Client: Which surface of probable T4-type lysozyme 2, from Dictyostelium discoideum, is at issue for this nanobody?

The target is: MVSSLKDMLKYDEGEKLEMYKDTEGNYTIGIGHLITKNKDKNEAIKILEGEIGHTVKLNSKKEPEISSSESESLFEKDKSVAINSIENSSTLSTIYNNLDSNRKMALANMVFQMGASNVSKFKKSLKLIEEKKWAEAAIELKNSTWNTQTPKRSNRVISVFETGTLKEYK

The starting binder is: QWQLVESGGGLVQAGGSLRLSCTASGFTLSVYNMGWYRQTAGNEREWVAFISSFGNANYADSVKGRFTISRDNAKNTVYLQMNSLKPEDTAVYYCATKNRRPGGDDSWGQGTPVTVSS

Folding the sequences together gives this model.
């Protein structure tokens, strides 16, 4: 059973220890960790080497590879950045701090996926969340490009806002 | 609320040195990976240097050995020491927080112009 923000995000993001291109063609590794939006593979490798502190190992397919512990280290920093961005957001910080623990995780999941700036644009949904109008918030959150583009993930997160439980994270 | 402000640019003769600074306000730099980029007219921004939140640095081949990136978390500041400057280094230099997530935000400064005369 998922009971932490880490487990929730690993469920939603998956994990790949080999460097790959995400759906926008960006170099990515680990648990949805963005290396760079630049399309230069050599730059991506140099940035990754800086993040892990040593020369990147190439696997038999000539793709950069990291260990599970390196993936975990990148993820913990990425999680810290997401939480820090919520706490530093004038729009999100008060809403976040007044949520129950499960709904805190749901808001943090959205910020991890989209960034605090994009989540802050959900003004009608955020007002409903602040007012704890959970059913109305769920309906409004589904009326979004976020839900259209990533419906399975967003429906899991919206279920947490609606129900206050992580029941969709089995 | 989040701002990055570059400073230290200017006009310098080839072979000279400049030190650029990038100071953050409204957030704490220590958890962020940071980069320096440069842009000439009509071109995309070119990556110059990177420093991780752990303090590990890397550089583009064109500047390796001449430029040094560093961070001072107590001053909420990242530096780019540029030595042995060439006319080809003429550009507007930007610092940025590098987003660790595909959907997350990068923060960019407004840039500081550097002109290297021959």
């Amino acid at each position: 059973m998922v009971s932490s923000l880490k487990d929730m995000l690993k469920y939603d993001e998956g994990e790949k220890l080999e460097m790959y291109k995400d759906t926008e063609g960006n170099y990515t590794i680990g648990i949805g960790h963005l290396i760079t939006k630049n399309k230069d593979k050599n730059e991506a490798i140099k940035i990754l080497e800086g993040e892990i502190g040593h020369t990147v190992k190439l696997n038999s397919k000539k793709e950069p590879e990291i260990s599970s512990s390196e993936s975990e280290s990148l993820f913990e920093k990425d999680k810290s950045v997401a939480i820090n961005s919520i706490e530093n957001s004038s729009t999100l910080s008060t809403i976040y701090n007044n949520l129950d623990s499960n709904r805190k995780m749901a808001l943090a999941n959205m910020v991890f996926q989209m960034g605090a700036s994009n989540v802050s644009k959900f003004k009608k949904s955020l007002k409903l969340i602040e007012e704890k109008k959970w059913a109305e918030a769920a309906i409004e959150l589904k009326n979004s490009t976020w839900n259209t583009q990533t419906p399975k993930r967003s429906n899991r997160v919206i279920s947490v806002f609606e129900t206050g439980t992580l029941k969709e994270y089995k | 609320q989040w701002q990055l402000v570059e400073s230290g640019g200017g006009l310098v003769q080839a072979g000279g040195s400049l030190r650029l600074s990038c100071t953050a306000s409204g957030f704490t730099l220590s958890v962020y990976n940071m980069g320096w980029y440069r842009q000439t007219a009509g071109n995309e921004r070119e990556w110059v240097a990177f420093i991780s939140s752990f303090g590990n640095a890397n550089y583009a081949d064109s500047v390796k050995g001449r430029f040094t990136i560093s961070r001072d978390n107590a001053k909420n500041t990242v530096y780019l020491q540029m030595n042995s400057l060439k006319p080809e280094d003429t550009a507007v230099y930007y610092c940025a927080t590098k987003n660790r997530r595909p959907g997350g935000d990068d923060s960019w400064g407004q840039g500081t112009p550097v002109t290297v005369s021959s």

Consultant: A short strand, target H33 to I35, and the surrounding helices and loops, which mix charged and nonpolar side chains. Numbering is sequential along each chain. All structures and outcomes here are computed, and none is confirmed by experiment.

Client: The first round makes mutations F50R and F54T in CDR2. What happens?

Consultant: The pair ranks as poorly as the start, which remains the baseline. With aromatic or polar residues here, the binder has no reliable placement on the target.

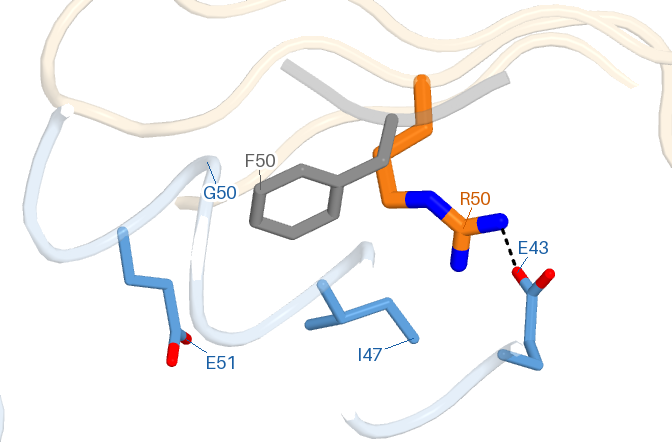
F50R is shown with the old side chain in gray, the new in orange, and target E43, I47, G50 and E51 in blue. Here and below, any dashes link polar atoms that lie close in one sampled model; the discussion ignores those that don't recur across predictions.

Client: What about N33I in CDR1 with N58Q in CDR2?

Consultant: That ranks no better and is dropped. Neither the nonpolar side chain nor the longer amide has dependable contacts to interpret.

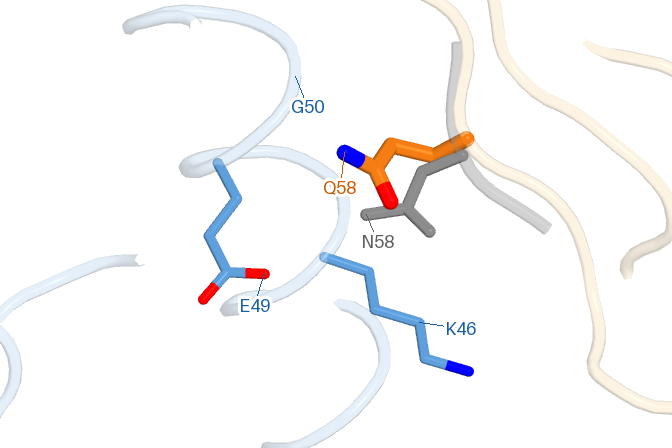
N58Q is shown with target K46, E49 and G50.

Client: And N33H alone?

Consultant: It ranks equally poorly. Swapping the amide for a ring leaves the docking uncertain, so the start stays.

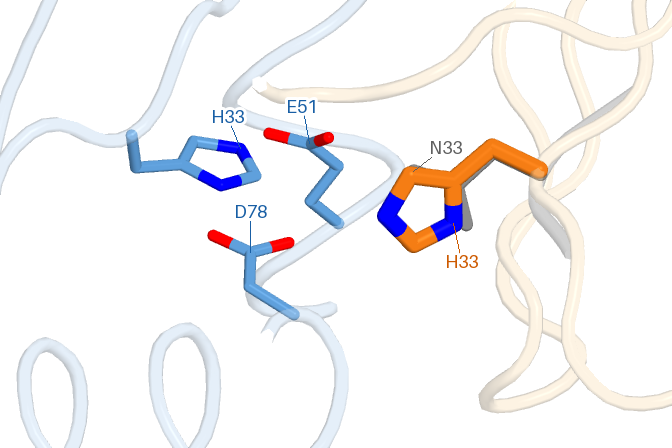
N33H appears with target H33, E51 and D78.

Client: How do S52N and N58D fare in CDR2?

Consultant: They are expected to make no difference and are set aside. An added amide and a negative charge still yield no settled arrangement.

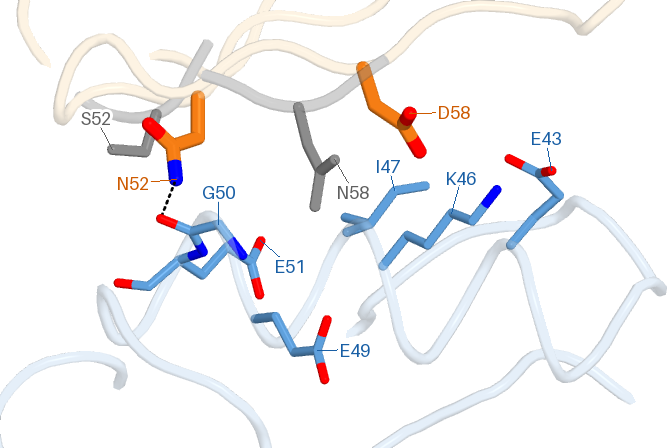
S52N and N58D appear with target K46, I47, G50 and E51.

Client: What does R100T do in CDR3?

Consultant: It ranks far better and becomes the baseline. The binder now has a credible placement, with T100 resting against target H33, hydrogen bonding to target D78, and pairing backbone to backbone with target L34. Threonine suits extended backbones, which may help here, but without reliable earlier contacts I cannot say that arginine clashes.

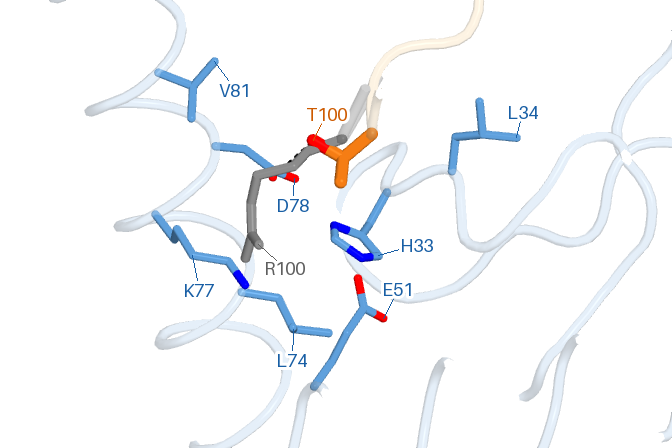
R100T is shown with target H33, L34 and D78.

Client: And P102A, further along that loop?

Consultant: It is expected to hurt badly and is discarded. Both residues only graze target D22, G32 and L34, so local contacts explain little. Elsewhere, binder V31 leaves target N84 and binder W47 leaves target I47, suggesting a wider disturbance.

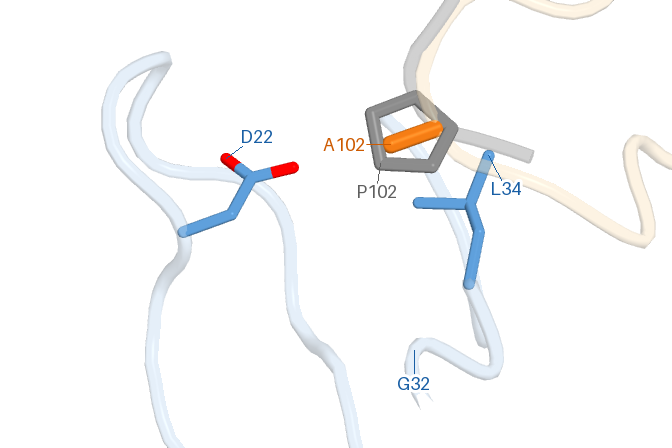
P102A appears with target D22, G32 and L34.

Client: What comes of N33D with T100Y?

Consultant: The pair ranks far worse, so the baseline holds. Binder N33 hydrogen bonds to target E51 and K77, whereas aspartate forms a salt bridge with the lysine but faces the glutamate's like charge. Binder Y100 keeps the backbone pairing and packs more broadly, yet binder R101 loses its bonds to target E13 and G32. Neither mutation can be blamed alone.

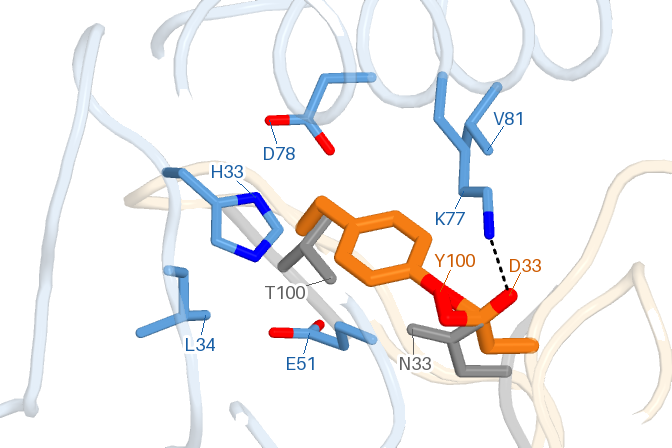
N33D and T100Y appear with target H33, E51, K77 and D78.

Client: Suppose P102A comes with G104M, also in CDR3?

Consultant: Together they are computed to be slightly favorable, and both carry forward. A backbone hydrogen bond to target K37 passes from binder G104 to A102, while methionine lays its nonpolar chain against target A82. Binder R101 also gains a bond to the backbone of target I31. Since P102A alone is unfavorable, methionine appears to compensate.

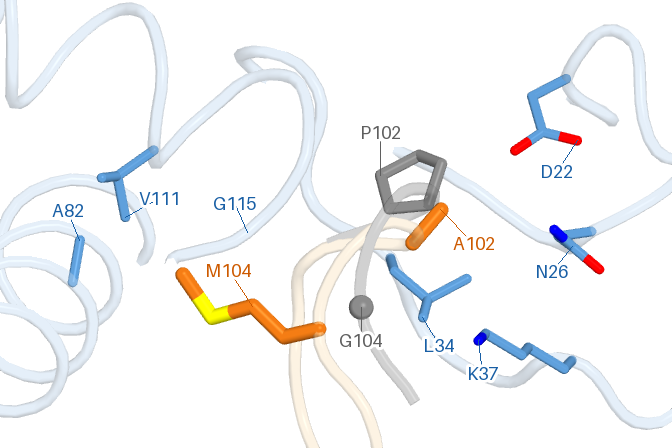
P102A and G104M are shown with target K37, A82 and V111.

Client: And N33D with N99A in CDR3?

Consultant: This ranks better and is the new baseline. Binder D33 again trades hydrogen bonds for a salt bridge to target K77, close to target E51. Binder residue 99 only skims target L34 either way. Its neighbor K98 switches from target T36 to the backbone of target L34 and I35, though binder T100 loses its hydrogen bond to target D78. A closer hold on the strand may explain the pair's gain.

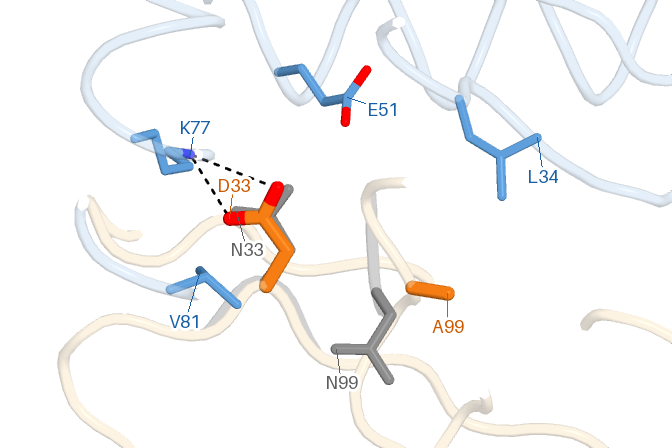
N33D and N99A appear with target L34, E51 and K77.

Client: What about V31Y in CDR1 with T100D?

Consultant: They are computed to be strongly unfavorable and are rejected. Binder residue 31 still meets target N84, but D100 loses threonine's packing and its backbone bond to target L34, and the binder shifts. Repulsion from target D78 is plausible, although this round does not isolate it.

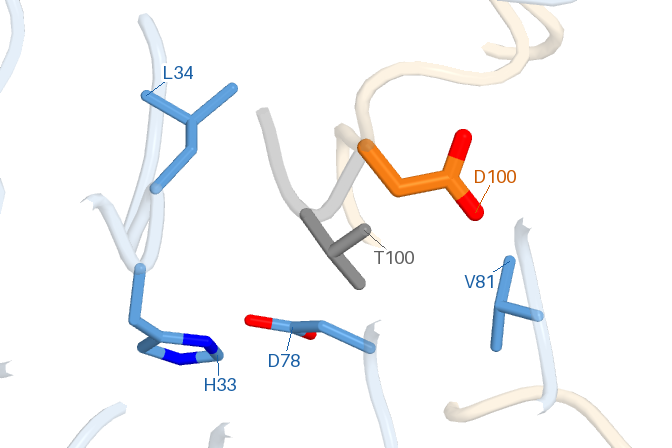
T100D is shown with target H33, L34, D78 and V81.

Client: How does Y32H do in CDR1?

Consultant: It ranks about level, and tyrosine stays. Tyrosine lies against target V81 and hydrogen bonds to target N84, while the smaller histidine hardly reaches either. A restored bond from binder T100 to target D78 may offset that.

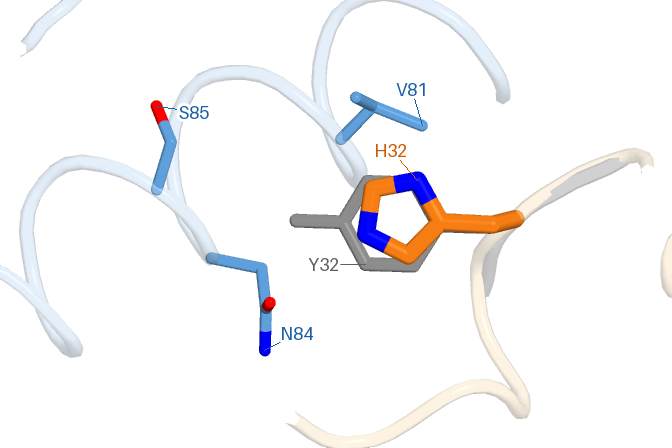
Y32H appears with target V81, N84 and S85.

Client: What if M104G restores the glycine?

Consultant: That is expected to hurt, so methionine remains. Glycine gives up the packing against target A82 and V111 and a backbone bond to target K37. This single mutation suggests that covering the small nonpolar patch matters.

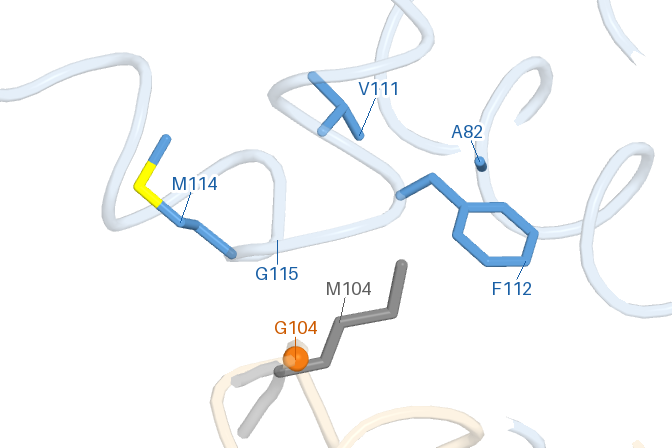
M104G is shown with target A82, V111 and M114.

Client: And Y32L?

Consultant: It is computed to be roughly neutral and is not kept. Leucine preserves the contact with target V81 but cannot hydrogen bond to target N84. As with histidine, that bond looks dispensable.

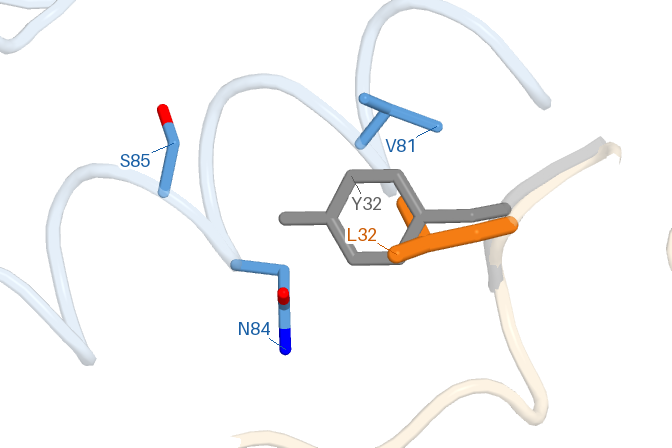
Y32L appears with target V81, N84 and S85.

Client: What does G103I do in CDR3?

Consultant: The design ranks about the same, leaving the baseline unchanged. Isoleucine settles against target M114, which glycine only brushes, but binder M104 loses target V111. One nonpolar contact may simply replace another.

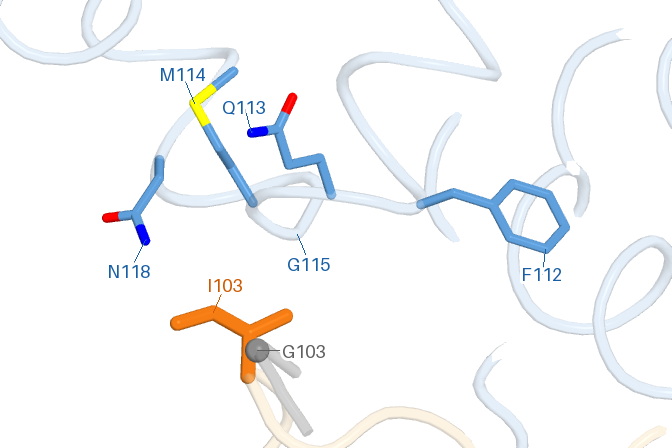
G103I is shown with target Q113, M114 and G115.

Client: How about F54G in CDR2 with D105E in CDR3?

Consultant: They are expected to help slightly, and both are adopted. Binder F54 scarcely meets target K77, glycine has no lasting contact, and neither acid at binder position 105 engages the target steadily. The contacts do not explain this gain.

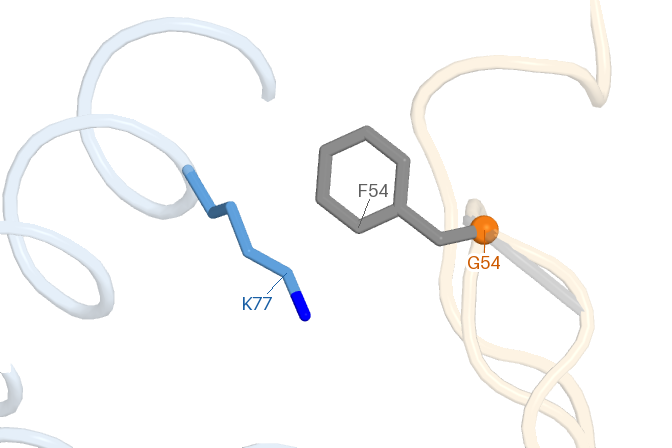
F54G appears with target K77.

Client: And T100Y with G103S?

Consultant: That ranks about even and is not carried forward. Tyrosine keeps the backbone bond to target L34, leaving target H33 and reaching V81 and F112. Serine turns glycine's glancing contacts into hydrogen bonds with target Q113 and N118. Binder W2 and V31 lose their packing, perhaps cancelling those gains.

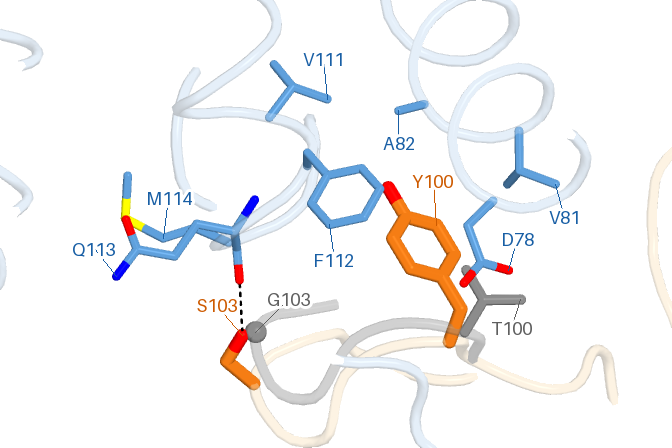
T100Y and G103S appear with target D78, V81, F112 and Q113.

Client: What follows from N56L in CDR2 with A99W?

Consultant: The pair is expected to hurt greatly and is dropped. Leucine loosens asparagine's fit against target G50 and G53. Tryptophan presses on target L34, T36 and K37, where alanine makes little contact, and binder T100 loses its backbone bond to target L34. The bulk may pry the loop off the strand, though either mutation could contribute.

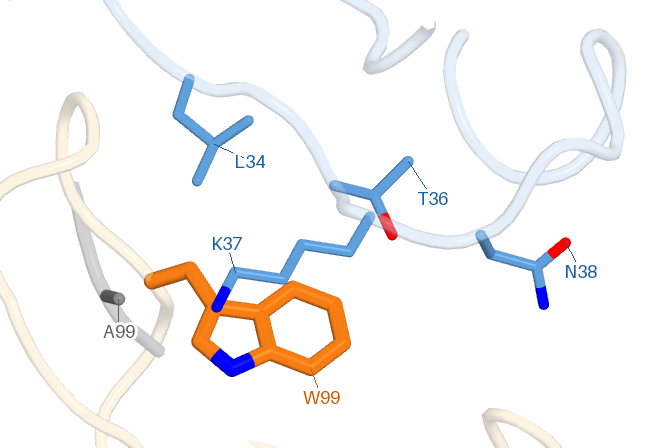
A99W is shown with target L34, T36 and K37.

Client: And L29F in CDR1?

Consultant: It is computed to change little, so leucine stays. Neither side chain holds a target contact. Elsewhere, binder T28 gains a hydrogen bond to target N84, while binder W2 comes away from target S85 and N88.

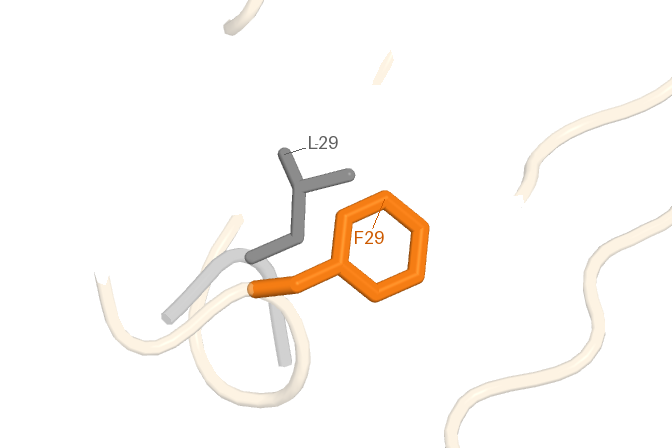
L29F is shown with no target residue close enough to draw.

Client: What about restoring two starting residues with T100R and A102P?

Consultant: The result ranks about the same, and the baseline stands. Arginine keeps threonine's backbone bond to target L34 and adds salt bridges to target E51 and D78, while binder W2 and V31 lose their packing. Arginine evidently fits here, so threonine's earlier advantage seems to depend on the surrounding sequence.

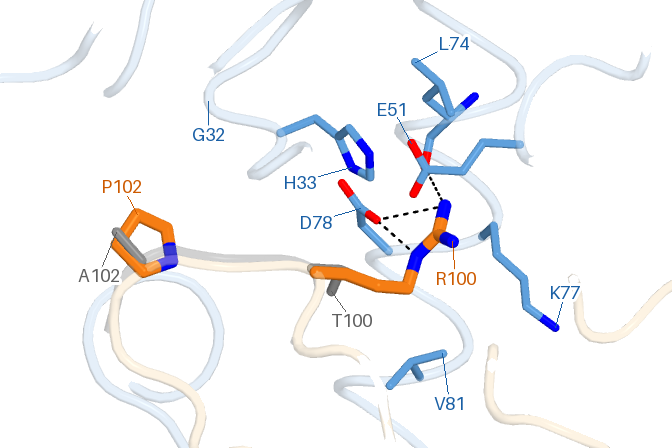
T100R and A102P appear with target G32, H33, E51 and D78.

Client: Which design ranks best overall?

Consultant: The one carrying N33D, F54G, N99A, R100T, P102A, G104M and D105E. It ranks far better than the start, with a confidently predicted interface.

Its sequence is: QWQLVESGGGLVQAGGSLRLSCTASGFTLSVYDMGWYRQTAGNEREWVAFISSGGNANYADSVKGRFTISRDNAKNTVYLQMNSLKPEDTAVYYCATKATRAGMEDSWGQGTPVTVSS

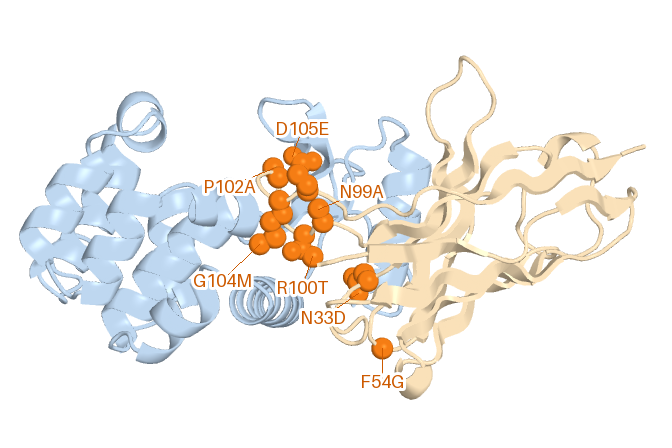
The whole complex shows the target in pale blue, the binder in pale orange, and side chains changed from the start as orange spheres.

Client: So what does this target want from a binder?

Consultant: The predictions favor a CDR3 that follows the target strand, with binder residue 100 bonded to the backbone of target L34. Threonine serves there, while arginine and tyrosine fit in some sequence contexts. Positive side chains flank it: binder K98 pairs with target E51, and binder R101 with target E13 and D78. A long nonpolar side chain at binder position 104 covers target A82 and V111.

Around that core, the binder's aromatic W47 and F50 cover target I47, and its acidic D33 and D61 pair with target K77 and K46, respectively. Binder W2, V31 and Y32 line the target helix from V81 to N88, with histidine or leucine tolerated in place of the tyrosine.

The predictions disfavor glycine at binder position 104 alongside A102. They also caution against V31Y with T100D and N56L with A99W, where the likely lesson is to avoid an acid beside target D78, or bulk that disrupts the backbone pairing.